# Minibinder design review: a universal stress protein

The target was the universal stress protein from Saccharospirillum salsuginis.

Target sequence: MGLMYTKILVPLDLNEGSFADKAVVAARDLAQQFNAELFLLTVVPGFEMPLVATYFPEQAHQAMMTDAREAVEAEAETVLKGSGVTYHCLVKEGKPVEAIQTEARRLGVDLVVMASHKRRRLERVALGAVTNKVVAQSDVPVLVIKP

Starting binder: QYEEAEHGDYTLYLADSDDEDGGRRIAVAIENEDDRGENRYLFFKKDYLERARALLEVLAGLWNPAAVAALRELFARLRQ

Structure prediction before any mutation:
């Protein structure tokens, strides 16, 4: 019997505070059980329209990337310090669904763990737009944590 | 969408996920009955049935060990 899970991707929306924590906690517990590595990924919006990107200050863009890296590293430290879990922090620029799928394939992950906070009348199965598309397009299992 | 079993504060059920682009997917939920706790949903293609089972057994064992038998029954039905 080979290893069942070895690499887990954890996409994080750092604007979601406590929801981000819940995804990392769940991934930590699973990584401990399976002796898997974690890849914590946050995606910063990219400038998809070159003319629009020309008008945004370069310093503001660099600050967003730096802030994102600091935030994901702080989240990792908060949840994973002392856990014994090997982890890596990744910051990518672009569209969230594309970045998640590209990184999942590049790293060869075998599980994606993410949170969804979308609230509706039927909250139990309603997913946010990014989460829903990741679920629909992923080649590997996706575990969704809904607080 | 199906409801399969209740164990303590959970409902275990399976549902077909919506699939316009990627083929049919199975969803298995571990939900709190009274909406107080975290709910967890695993979405996977049928080809991943054994890996999904292993993951869900770990999750069930961490939350409520008594639910593991119900989970195994659910997966036995999925194999057919």
């Amino acid at each position: 019997m080979g290893l069942m899970y070895t690499k887990i991707l954890v996409p994080l929306d750092l604007n979601e505070g406590s929801f981000a924590d819940k995804a990392v906690v769940a991934a930590r517990d699973l990584a401990q059980q399976f002796n898997a590595e974690l890849f914590l990924l946050t995606v910063v919006p990219g400038f998809e329209m070159p003319l629009v990107a020309t008008y945004f200050p370069e310093q503001a863009h660099q600050a967003m990337m730096t802030d994102a890296r600091e935030a994901v590293e702080a989240e990792a430290e908060t949840v994973l310090k002392g856990s014994g879990v090997t982890y890596h922090c990744l910051v990518k620029e672009g569209k969230p669904v594309e970045a998640i799928q590209t990184e999942a394939r590049r790293l060869g992950v075998d599980l994606v763990v993410m949170a969804s906070h979308k609230r509706r009348r039927l909250e139990r199965v309603a997913l946010g737009a990014v989460t829903n598309k990741v679920v629909a397009q992923s080649d590997v299992p996706v575990l969704v944590i809904k607080p | 969408q199906y409801e399969e079993a209740e164990h303590g504060d959970y409902t275990l059920y399976l549902a077909d996920s919506d699939d316009e682009d990627g083929g049919r997917r199975i969803a298995v939920a571990i939900e709190n009955e009274d909406d107080r706790g975290e709910n967890r949903y695993l979405f996977f293609k049928k080809d991943y049935l054994e890996r999904a089972r292993a993951l869900l057994e770990v999750l069930a064992g961490l939350w409520n060990p008594a639910a593991v038998a119900a989970l195994r029954e659910l997966f036995a039905r999925l194999r057919q």

All structures and binding effects described here were computed, and none were measured.

## Contacts around target residues 135 to 141

Adding Arg25Glu, Ile26Val and Tyr48Asp to the starting binder, the first template, was predicted to weaken binding. Arg25 had hydrogen-bonded to the backbone of target Val135, Ala136 and Ser138, which glutamate only grazed. Asp48 still met target Pro141 but lost tyrosine's hold on target Asp139, as did binder Lys45, plausibly because the acids repelled each other. Position 26 made no lasting contact.

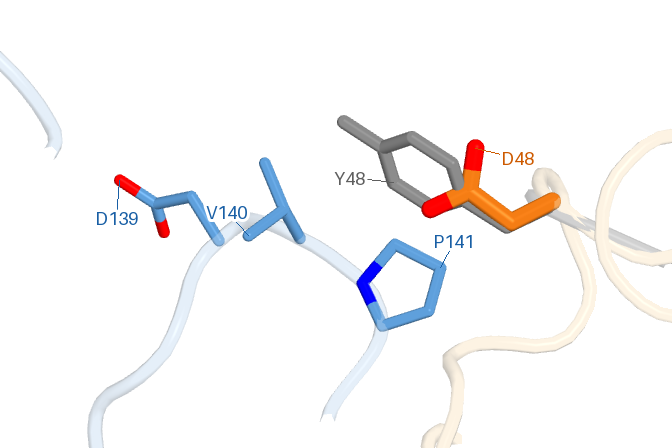
Tyr48Asp beside target Asp139, Val140 and Pro141, with the old side chain gray, the new one orange and target residues blue. Each close-up shows one of several predicted models, with close polar atoms joined by dashes; some don't hold up in repeat predictions, and the text doesn't count them.

The candidate with Arg25Leu, Tyr48Arg and Leu59Tyr received a computed verdict of detrimental. Leu25 lay against target Val135, but its side chain could not hydrogen-bond. Arg48 left target Pro141 and hardly reached Asp139, despite its complementary charge. Tyr59 kept leucine's contacts with target Leu30 and Leu143, so the other replacements seemed the likelier causes.

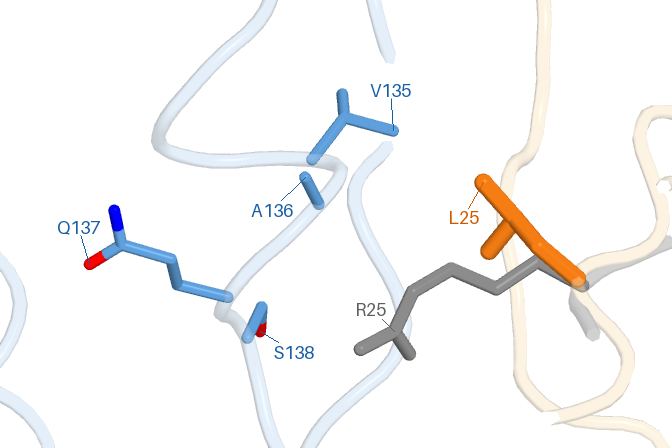
Arg25Leu beside target Val135, Ala136, Gln137 and Ser138.

## The paired strand and neighboring helix

The Tyr41Glu, Arg51Phe and Leu55Val candidate was expected to bind far less tightly than the template. It could not be placed reliably on the target. Tyr41 had paired backbones with target Val144, Arg51 had rested on target Met4, and Leu55 had nestled among target Tyr5, Leu30 and Leu111. With both the strand and the helix altered, no single cause could be assigned.

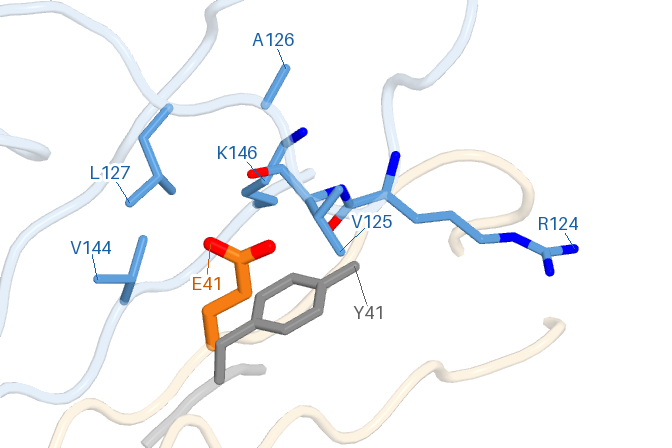
Tyr41Glu laid onto the template's pose, near target Arg124, Leu127, Val144 and Lys146.

According to the prediction, Glu31Trp with Ala52Asp bound far worse than the template. The original residues had only brushed target Arg124 and Tyr5, respectively, yet no dependable binding arrangement emerged. Those faint contacts did not explain the result, though added bulk or charge may have disturbed the binder's fold.

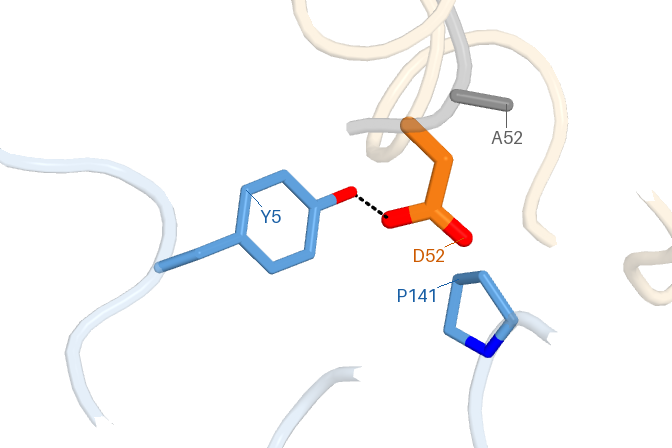
Ala52Asp near target Tyr5 and Pro141.

The predicted effect of Tyr41Ile with Leu62Arg was stronger binding. Ile41 gave up tyrosine's hydrogen bond to the backbone of target Arg124 but kept the pairing with Val144 and the packing on Lys146. Leu62 had skimmed target Asp29 and Gln33, while Arg62 found no stable partner. The contacts did not explain the gain, although β-branched residues such as isoleucine generally suit strands. This candidate became the template.

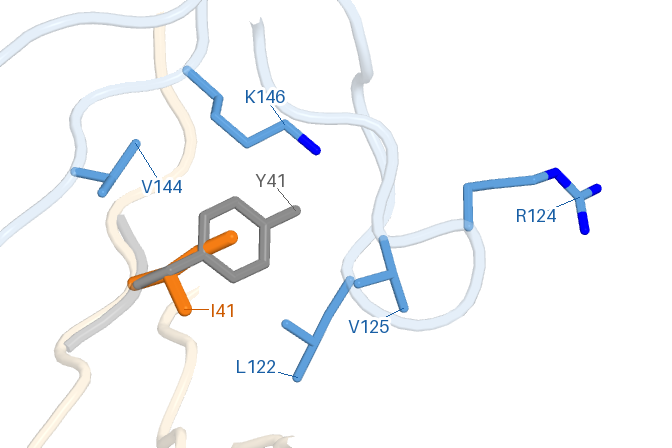
Tyr41Ile near target Leu122, Arg124, Val125, Val144 and Lys146.

Introducing Asn39Asp, Tyr48Asp and Arg51Phe was predicted to make binding much weaker. Asp39 kept the backbone bond to target Lys146, while Asp48 lost tyrosine's contact with target Val140. Phe51 lay on target Leu3, Asp110 and Pro141, without Arg51's packing and backbone hydrogen bond to target Tyr5. Binder Ala54 and Leu55 also lost target Met4 and Tyr5, respectively, suggesting that the helix had slipped from the target's N-terminal segment.

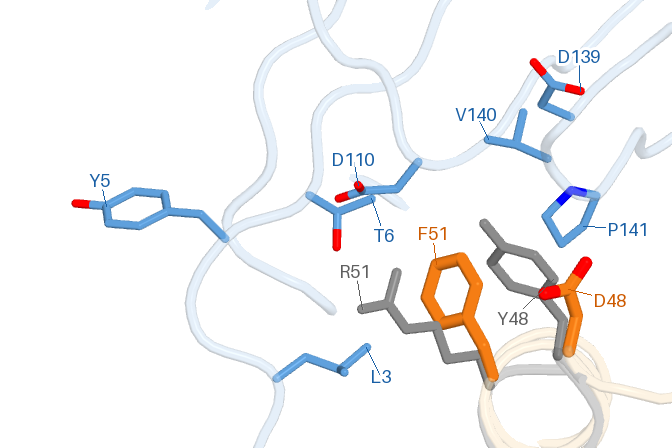
Arg51Phe and Tyr48Asp near target Leu3, Tyr5, Asp110, Asp139, Val140 and Pro141.

For Ile30Val with Asn39Asp, the modelled verdict was unfavorable. Position 30 had no persistent target contact either way, and Asp39 retained the backbone bond to target Lys146 without forming a salt bridge. The contacts left the decline unexplained. Aspartate's low strand propensity or looser packing within the binder might have contributed.

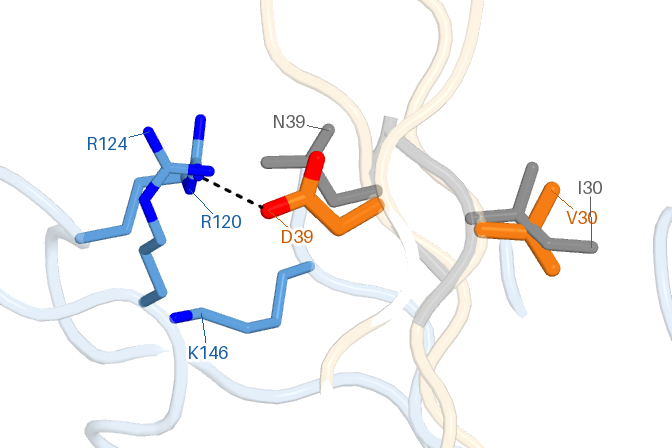
Asn39Asp and Ile30Val with target Arg120, Arg124 and Lys146.

A candidate combining Arg40Ala, Ile41Thr and Lys45Arg was expected to bind more tightly than the template. Each replacement shed a contact: position 40 its packing on target Ile145, position 41 its packing on target Lys146, and position 45 its salt bridge to target Asp139. Thr41, also β-branched, still paired with target Val144. Elsewhere, binder Asp35 gained a salt bridge to target Lys22 and Ala54 reached target Phe34, while Leu59 loosened. The binder may have settled differently overall, but no replacement could be credited alone. All three were carried into the new template.

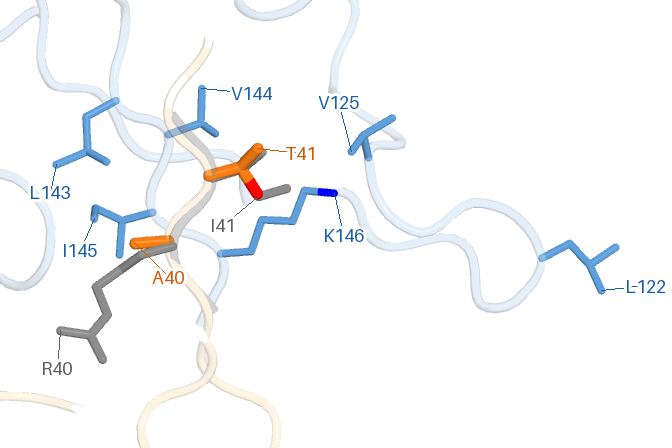
Ile41Thr and Arg40Ala near target Leu143, Val144, Ile145 and Lys146.

## Side chains facing the target's last strand and N-terminus

The prediction had Glu4Ile, Phe43His and Phe44Met together binding far worse than the template. Position 4 made no sustained contact, and Met44 took over phenylalanine's packing on target Pro141. His43 kept the backbone pairing with target Val142 and touched Val135 and Val144, but lost Leu127. A polar ring probably suited this hydrophobic patch poorly, though it was not tested alone.

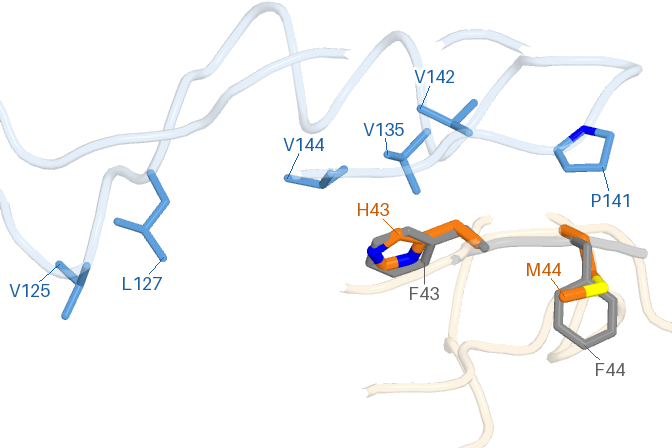
Phe43His and Phe44Met near target Leu127, Val135, Pro141, Val142 and Val144.

The computed effect of Thr41Ile with Arg51Phe was much weaker binding. No trustworthy complex was obtained to compare with the template, where Thr41 paired with target Val144 and Arg51 lay on target Met4 and Tyr5. Since isoleucine at 41 had served in an earlier template, suspicion fell mainly on Phe51.

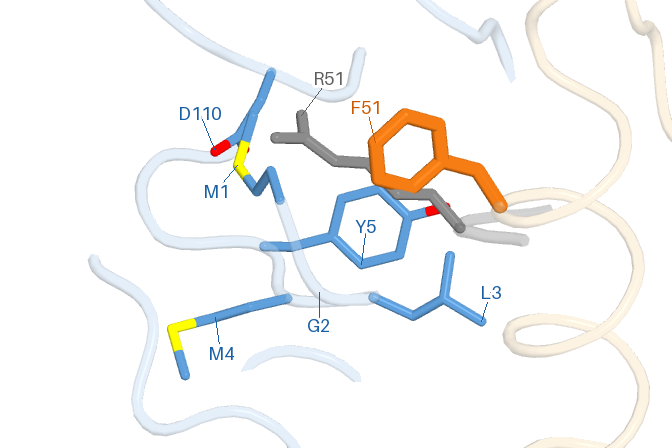
Arg51Phe beside target Met1 through Tyr5 and Asp110.

Adding Asp19Arg and Arg51Phe was predicted to weaken binding greatly. Previously unengaged position 19 gained a hydrogen bond to the backbone of target Ala136, but position 51 traded target Met4 and Tyr5 for Asp110 and Pro141. The binder shifted, and its Asp35 and Glu38 lost their salt bridges to target Lys22. Every candidate containing Phe51 had now fared much worse, suggesting that a rigid ring could not substitute for a flexible, basic side chain here.

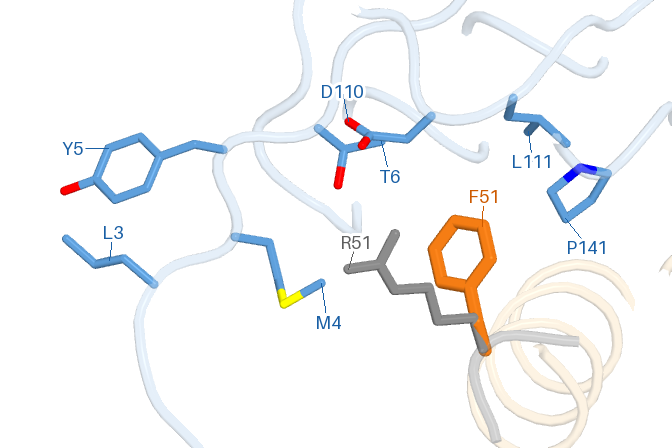
Arg51Phe near target Met4, Tyr5, Asp110 and Pro141.

The Asn39Tyr, Phe43Ile and Tyr48Met candidate was computed to be roughly neutral, and the template stayed. Positions 39 and 43 kept their backbone pairing. Ile43 lost target Leu127, just as His43 had, so polarity seemed a better explanation for the histidine result than that missing contact. Met48 lacked tyrosine's hydrogen bond but covered target Asp139, Val140 and Pro141.

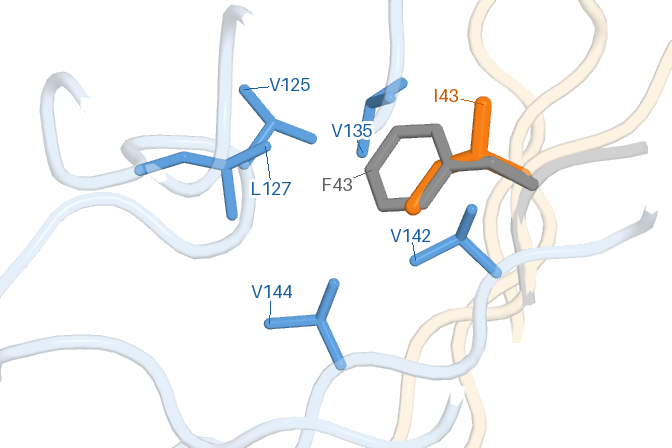
Phe43Ile near target Val125, Leu127, Val135, Val142 and Val144.

With Tyr48Gln and Arg51Lys, the binder was expected to hold about as tightly as the template, which was retained. Gln48 preserved the hydrogen bond to the backbone of target Asp139 and the packing on Pro141, though not on Val140. Lys51 reproduced arginine's contacts with target Met4 and Tyr5 and added a hydrogen bond to the Met4 backbone, consistent with a preference for a long, basic residue.

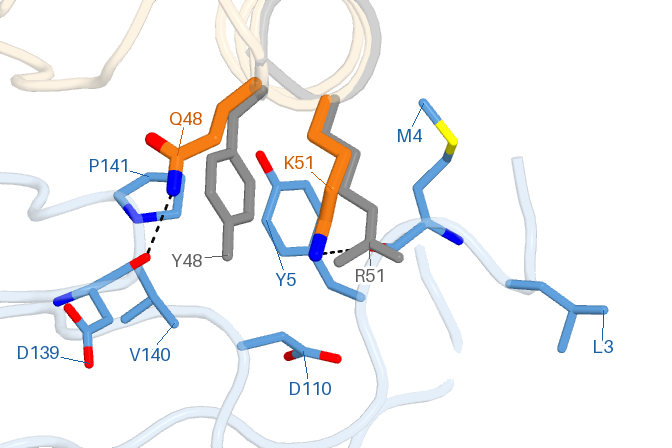
Arg51Lys and Tyr48Gln near target Met4, Tyr5, Asp139, Val140 and Pro141.

## The hydrophobic pocket and surrounding contacts

According to the prediction, Gly37Val with Leu55Phe bound far worse than the template. No convincing placement was found. Leu55 had fitted among target Tyr5, Leu30, Leu111 and Leu143, where phenylalanine may have been too large and the earlier valine too small. Alternatively, replacing Gly37, which only brushed the target, may have strained a binder loop.

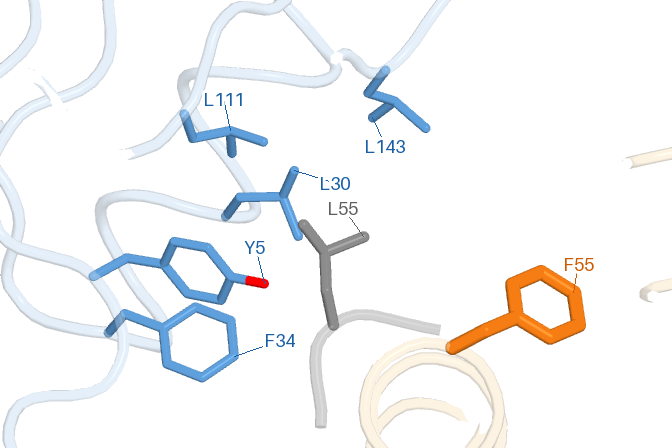
Leu55Phe laid onto the template's pose, among target Tyr5, Leu30, Phe34, Leu111 and Leu143.

Glu38Asn, Ala54Gly and Leu59Met were expected to leave binding neither stronger nor weaker, and were not adopted. Asn38 kept target Pro147 but lost the salt bridge to Lys22, and Gly54 largely withdrew from target Met4 and Phe34. Met59 reached target Leu30, which may have offset these losses.

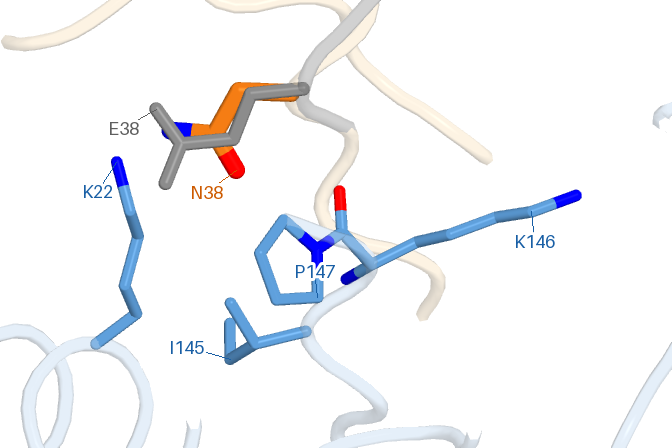
Glu38Asn near target Lys22, Ile145, Lys146 and Pro147.

Adding Arg25Lys and Ala40Leu was predicted to make little difference, so the template stood. Lys25 lost arginine's hydrogen bonds to the target backbone but, unlike the earlier glutamate and leucine, kept a positive charge near the end of a target helix. Leu40 pressed against target Leu143 where alanine had barely reached, and binder Leu59 gained target Ala26, Leu30 and Leu143, possibly compensating.

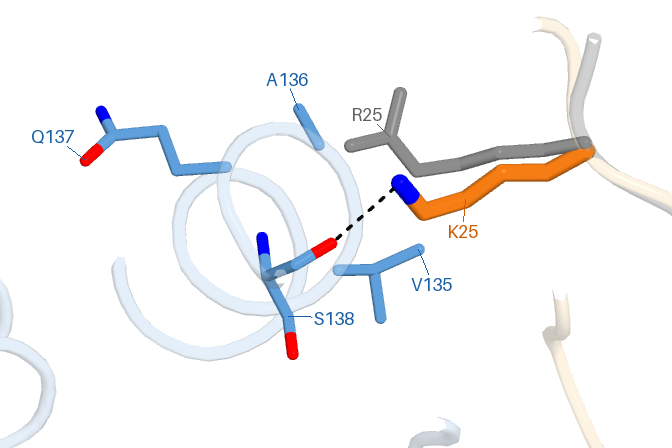
Arg25Lys beside target Val135, Ala136, Gln137 and Ser138.

For Glu4Ser, Asp21Glu and Leu42Gln, the computed verdict was strongly detrimental. The candidate had no reliable position on the target. Glu4 and Asp21 had made no lasting contacts, whereas Leu42 had packed on target Leu143, making a polar amide against that nonpolar surface the most plausible cause.

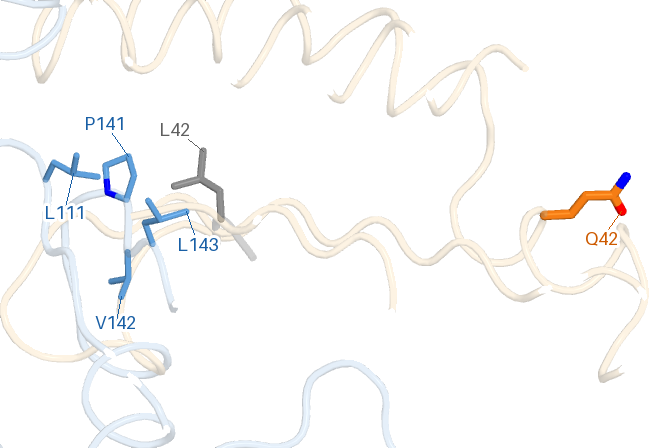
Leu42Gln laid onto the template's pose, near target Leu111, Pro141, Val142 and Leu143.

## What the predictions favor for this target

The best design was the template produced by Arg40Ala, Ile41Thr and Lys45Arg. It differed from the start by Arg40Ala, Tyr41Thr, Lys45Arg and Leu62Arg, and was predicted to bind far better, with a confidently modelled interface. In this complex, binder Arg62 formed a salt bridge with target Asp29, and Trp63 rested on target Ile145.

Final binder: QYEEAEHGDYTLYLADSDDEDGGRRIAVAIENEDDRGENATLFFRKDYLERARALLEVLAGRWNPAAVAALRELFARLRQ

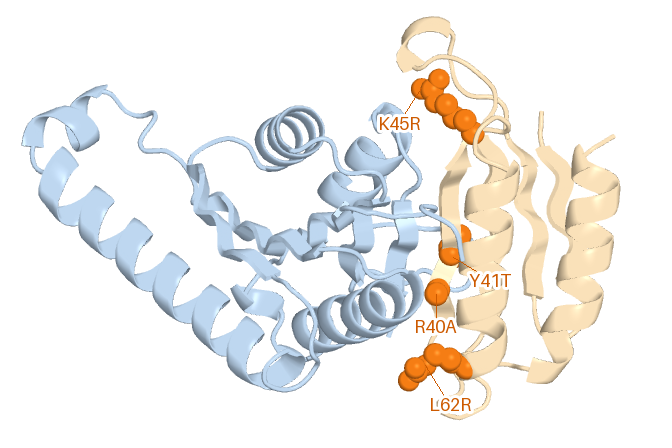
The whole final complex, with the target pale blue, the binder pale orange and side chains that differ from the start as orange spheres.

Because replacements always came in groups, preferences at single positions remained inferences. The predictions favored a binder strand whose positions 39, 41 and 43 paired with the backbone of target Lys146, Val144 and Val142. Both improvements carried a β-branched residue at 41. Nonpolar side chains were favored at 42, against target Leu143, and at 43, where phenylalanine or isoleucine covered target Val135 and Val144. Phe44 lay on target Pro141.

On the binder helix, the predictions favored leucine at 55 for the pocket around target Leu30 and Leu111, and arginine or lysine at 51 against target Met4 and Tyr5. Position 48 accepted sizeable uncharged residues (tyrosine, methionine or glutamine) over target Pro141, and position 25 accepted arginine or lysine near target Ala136. The salt bridges to target Lys22 appeared individually dispensable.

The predictions argued most consistently against phenylalanine at 51. More tentatively, they disfavored a charge at 48, polar residues at 42 or 43, a change of size at 55, aspartate at 39, and loss of the positive charge at 25.